The target is a KEOPS complex subunit from Candidatus Thermoplasmatota.

Target sequence: MRSAVIEIEFEERKDLDIIFRSVKPEVEKEIPKTKVSIEKIDNKMMILRIESKDTSSLRAACNSFLRWIETARSVKEVIEVEDN

Starting nanobody, numbered sequentially rather than by an antibody scheme: QVQLVESGGGSVQAGGSLRLSCAASGNVNRLLSMGWFRQGPGKEREGVASIKLSDGSTYYTDSVKGRFTISQDNAKNTIYLQMNSLKPEDTAMYFCAGGRIWSSGDVDEDDYQYWGRGTQVTVSS

All structures and binding outcomes here are computed predictions, not laboratory measurements.

What happens with R30K, when the binder's R30 in CDR1 forms a salt bridge with target E30 and a hydrogen bond to the backbone of target T34? Predicted affinity stays about the same, so the starting design remains the reference, the best design so far. Lysine keeps the salt bridge but loses the hydrogen bond, which suggests that this bond adds little.

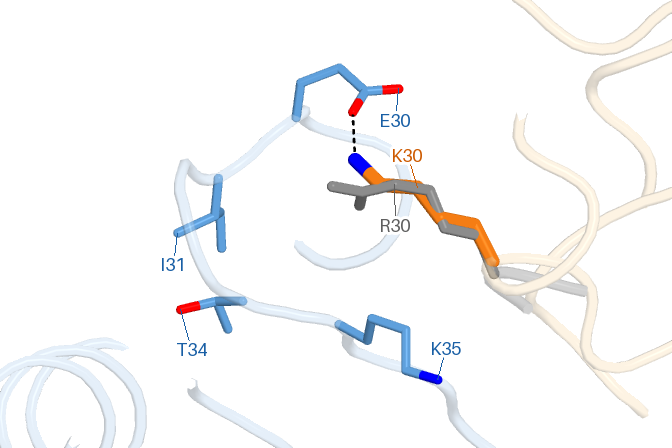
R30K beside target E30 and T34, with the old side chain gray, the new one orange and target residues blue. In every panel, a dashed line is a polar contact in that particular model; the text follows the consensus of the predictions, so the two can differ.

How does S103I fare, replacing a CDR3 serine that rests against target K40? It is predicted to impair binding severely and is dropped. The variant cannot be placed reliably on the target; perhaps a branched, hydrophobic side chain fits poorly here.

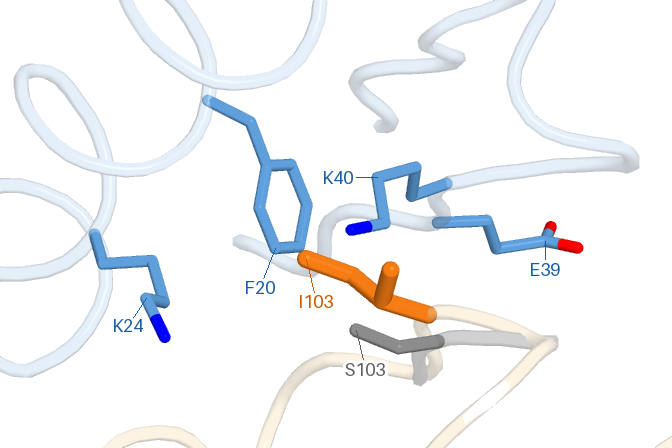
S103I laid onto the earlier design's pose, near target F20, K24 and K40.

In CDR3, R100 hydrogen-bonds to the target backbone at V27, E28 and I38 and touches E28 and S37, while the binder's S104 bonds to the target backbone at K40 and D42. What do R100K and S104D do together? They are computed to be favorable and give the new reference.

K100 keeps the bonds to target V27 and I38 and lies against V27 and E28. D104 still bonds to target K40 and D42 and now touches I41, which may offset the nearby negative charge of D42. This trial cannot assign the gain to either mutation.

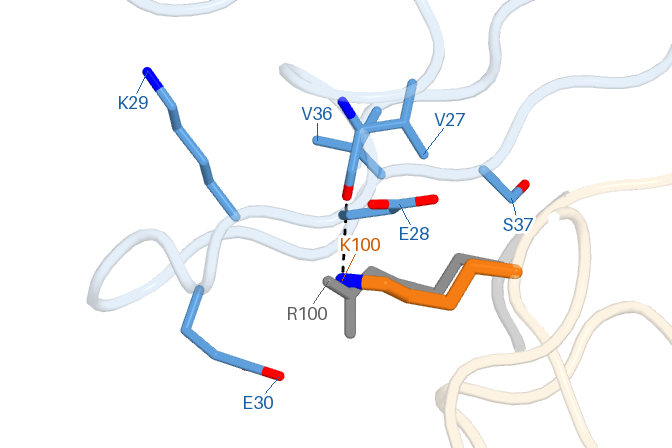
R100K with target V27, E28 and S37.

Does N29S matter, given the backbone hydrogen bond between this CDR1 asparagine and target K35? It is computed to be neutral and is not kept. Serine also hydrogen-bonds to K35, so one small polar residue seems to stand in for another.

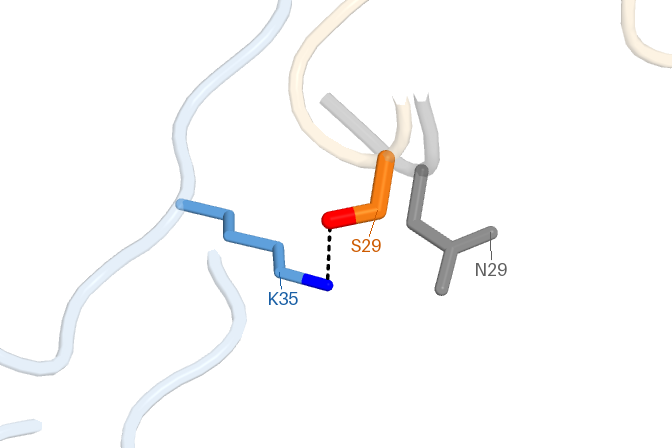
N29S next to target K35.

The binder's W102 pairs its backbone with target I38 and K40 and leans on E39. What follows from W102M? Predicted affinity decreases, and tryptophan stays. The new binding geometry is uncertain, but a flexible methionine may lack the broad surface with which the ring covers E39 and steadies the backbone pairing.

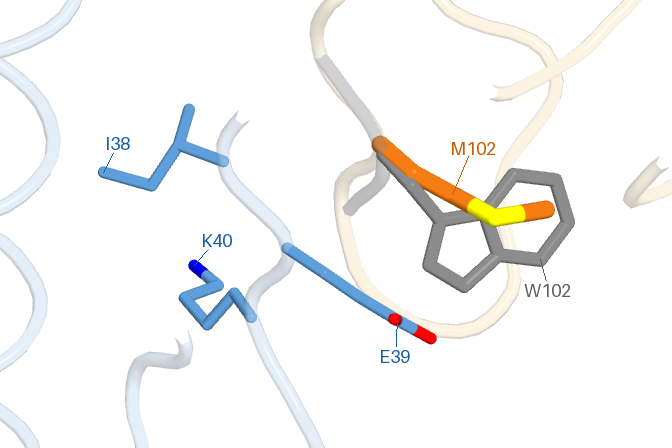
W102M with target I38, E39 and K40.

What about S103N, now that the binder's serine only grazes target F20 and K40? This mutation is predicted to improve binding and joins the reference. Asparagine settles against K40, although binder R30 no longer rests on target K35, nor binder K100 on target E28. A modestly longer polar side chain may reach K40 without crowding it.

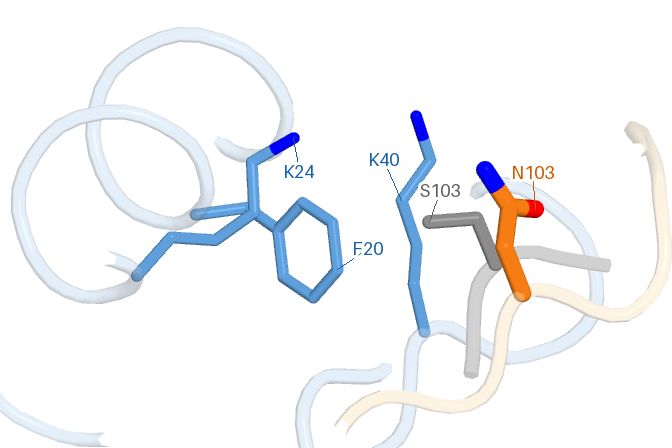
S103N among target F20, K24 and K40.

Binder N29 bonds to target K35, binder L32 touches target S37, and binder D111 forms a salt bridge with target K24. How do N29T, L32E and D111Q work as a set? The variant is far inferior by the score and is discarded. With no dependable placement, the cause is open, though losing the charge at 111 or adding one near target E39 could each contribute.

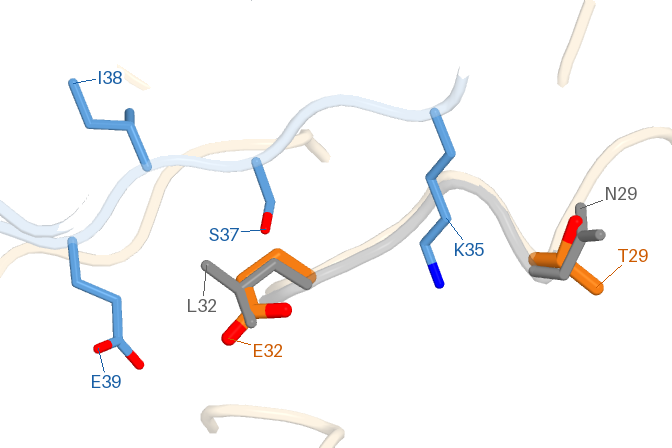
L32E and N29T with target K35, S37 and E39.

What if D111E lengthens the CDR3 acid that pairs with target K24? Predicted affinity is essentially unchanged, and the reference stands. Glutamate keeps the salt bridge and lies along K24, binder D110 also pairs with K24, and binder K100 regains contact with target E28. Extra contacts do not necessarily bring a gain.

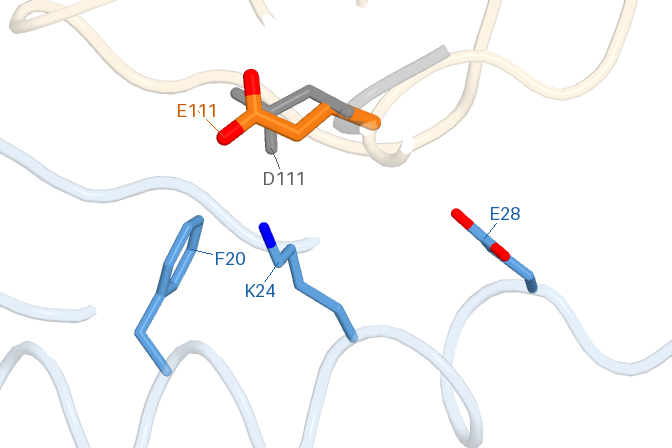
D111E near target F20, K24 and E28.

The binder's N103 sits against target K40, so what does N103Y do? It is computed to be strongly unfavorable, and asparagine is retained. No trustworthy bound arrangement emerges. As with isoleucine, the side chain may be too bulky or too hydrophobic for this site.

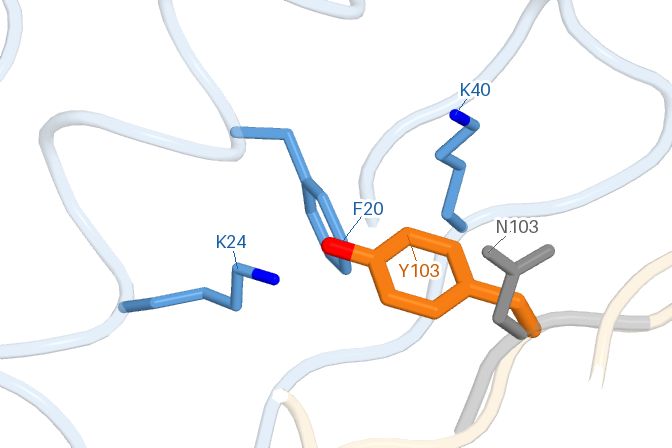
N103Y laid onto the earlier design's pose, beside target F20, K24 and K40.

Binder K100 bonds to the target backbone at V27, K29 and I38, and its neighbor I101 nestles among target F20, K24, E28 and I38. What comes of K100W with I101Y? Predicted affinity decreases sharply, so neither is kept.

W100 touches target V27 and S37 and keeps the I38 pairing, but loses the bonds to V27 and K29; binder R30 also loses its salt bridge. Y101 occupies much the same site as isoleucine and adds hydrogen bonds to target E28 and the K24 backbone. Removing lysine's amino group is a plausible cost, but the tyrosine could also be responsible.

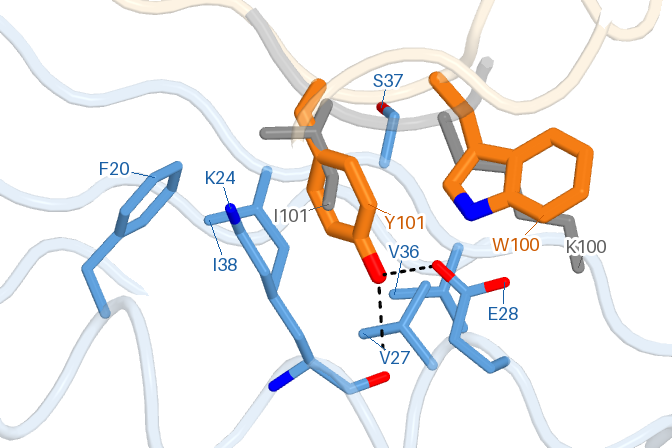
I101Y and K100W with target F20, K24, V27, E28 and I38.

How does the binder respond to N29L and N103W, which replace the asparagines contacting target K35 and K40, respectively? The pair is predicted to impair binding greatly and is set aside. The complex is too uncertain to read contacts from. Tryptophan fits the pattern of bulky residues faring badly at 103, although leucine may share the blame.

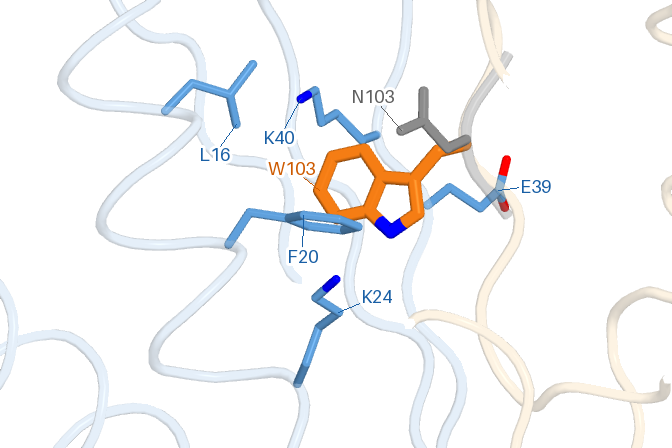
N103W laid onto the earlier design's pose, near target L16, F20, K24 and K40.

What does I101F do on its own, where the binder's isoleucine meets target F20, K24, E28 and I38? It is superior by the score and becomes the reference. Phenylalanine keeps those partners and adds V27, probably filling the space between the target's helix and strand more fully. Elsewhere, binder R30 regains contacts with target T34 and K35, and target K24 trades its salt bridge with binder D111 for a backbone hydrogen bond with binder D110.

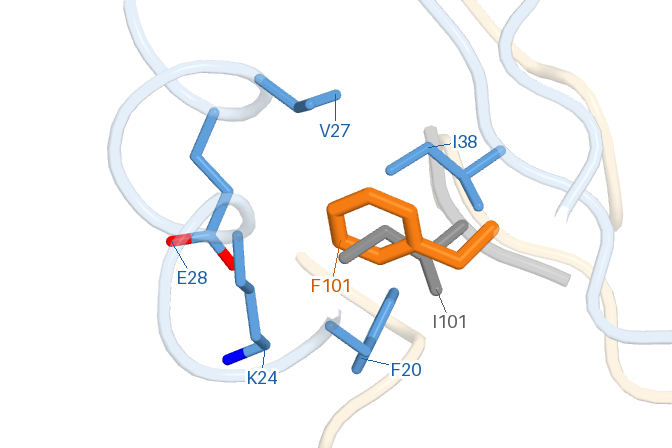
I101F among target F20, K24, V27, E28 and I38.

Binder L32 touches target S37, binder K100 bonds to target V27 and I38, and binder D104 lies along target K40 to D42. What is the effect of L32N, K100Y and D104S? Together they are computed to be highly unfavorable, and the reference holds.

N32 and S104 keep their predecessors' partners, but Y100 merely rests on target E28, without the hydrogen bonds. Binder R30 shifts from target T34 and K35 to V27, and binder K52 no longer lies against target E39. Suspicion again falls on an aromatic residue at 100, though no trial isolates it.

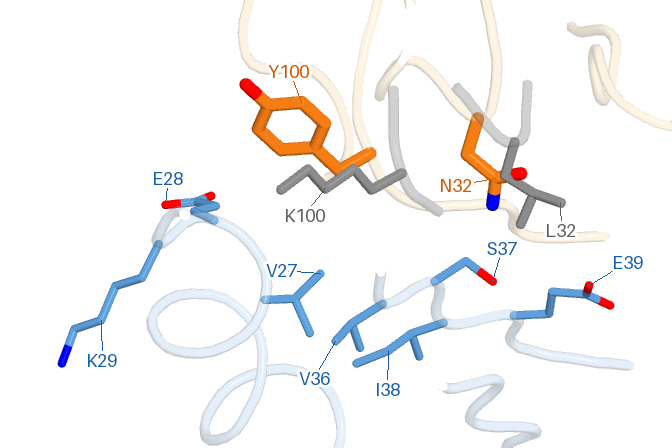
K100Y and L32N with target V27, E28, S37 and I38.

How does N29S behave in the present reference, where the asparagine still bonds to target K35? The two designs are about level by the score, so N29 stays. This time serine hardly reaches K35, which implies that the contact matters little.

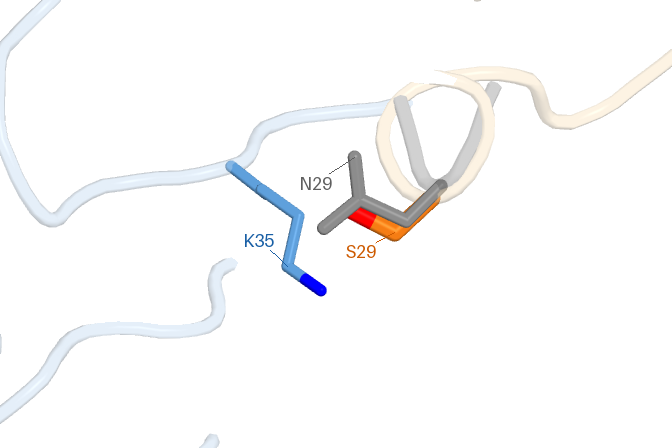
N29S beside target K35.

The binder's D111 now forms its salt bridge with target K40. What does D111S change? Predicted affinity decreases, and the mutation is rejected. Serine makes no lasting contact with the target, probably because it is too short and lacks the charge to hold the lysine.

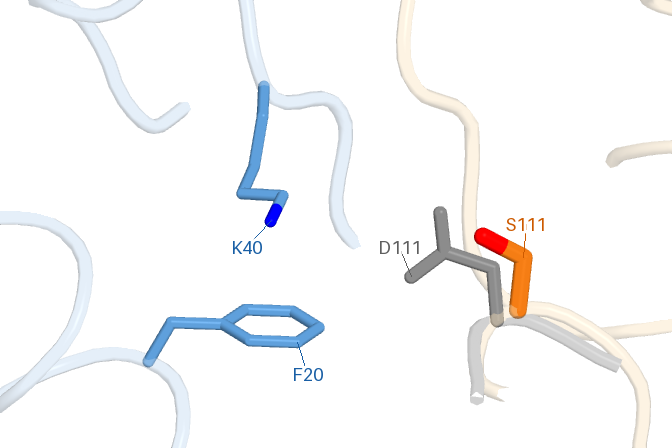
D111S near target F20 and K40.

In CDR3, G105 has no stable target contact, D111 pairs with target K40, and Q113 touches and hydrogen-bonds to target E28. Where do G105N, D111E and Q113M lead? They are predicted to improve binding, and all are carried forward.

N105 reaches target N43, E111 keeps the K40 salt bridge while touching target F20, and M113 stays against E28 without the hydrogen bond. A broader contact surface may explain the gain. D111E alone is neutral in an earlier reference, but the share of each mutation here is unknown.

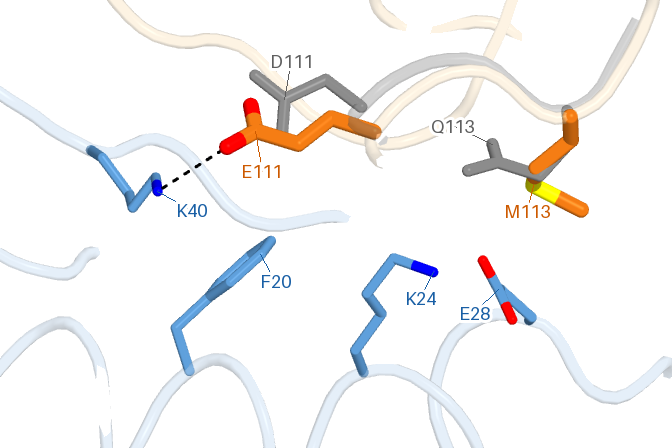
D111E and Q113M with target F20, E28 and K40.

What happens when R30Q replaces the binder arginine that pairs with target E30, bonds to the T34 backbone and touches K35? Predicted binding is about the same, and arginine remains. Glutamine keeps only the K35 contact, suggesting that the salt bridge contributes little, perhaps because water competes for the charges.

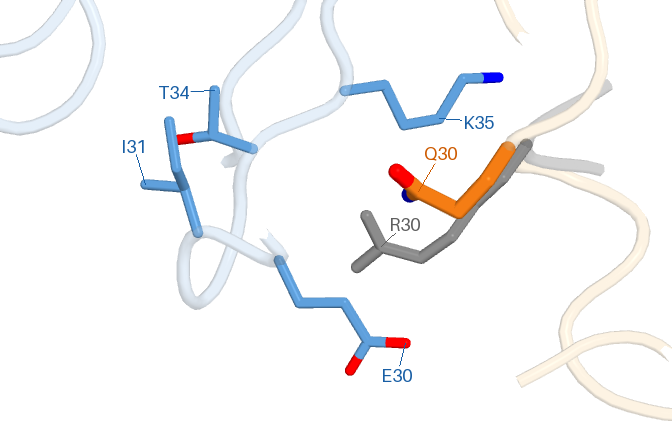
R30Q with target E30, T34 and K35.

The best design overall carries R100K, I101F, S103N, S104D, G105N, D111E and Q113M. It is far superior to the start by the score, and its interface is modelled with confidence.

Final sequence: QVQLVESGGGSVQAGGSLRLSCAASGNVNRLLSMGWFRQGPGKEREGVASIKLSDGSTYYTDSVKGRFTISQDNAKNTIYLQMNSLKPEDTAMYFCAGGKFWNDNDVDEDEYMYWGRGTQVTVSS

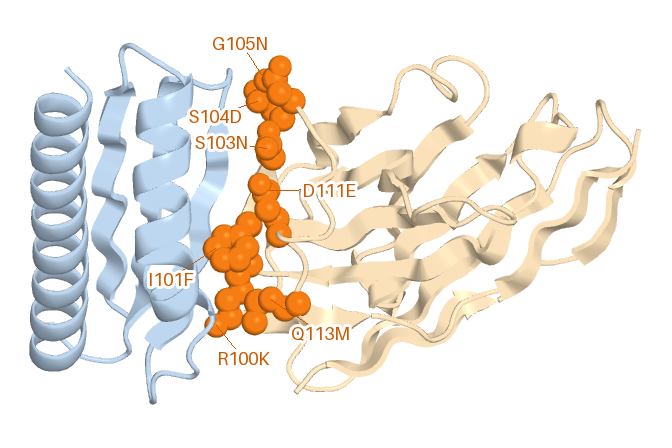
The final complex, with the target pale blue, the binder pale orange and side chains that differ from the start as orange spheres.

The predictions favor a binder whose CDR3 carries the interface, pairing its backbone at positions 100, 102 and 104 with the target strand at I38 and K40. Along this stretch they favor lysine at 100 to reach the target backbone near V27, phenylalanine at 101 to fill the site between helix and strand, tryptophan at 102 over target E39, and a compact polar asparagine at 103. An acid at 111 suits the nearby target lysines. Binder D104, N105 and M113 belong to favorable combinations, though their individual worth is untested.

CDR1 appears more forgiving, accepting serine at 29 and lysine or glutamine at 30. The changes to avoid are bulky or hydrophobic residues at 103, methionine in place of the ring at 102, loss of the acid at 111 and, on the evidence of combined mutations only, aromatic residues at 100.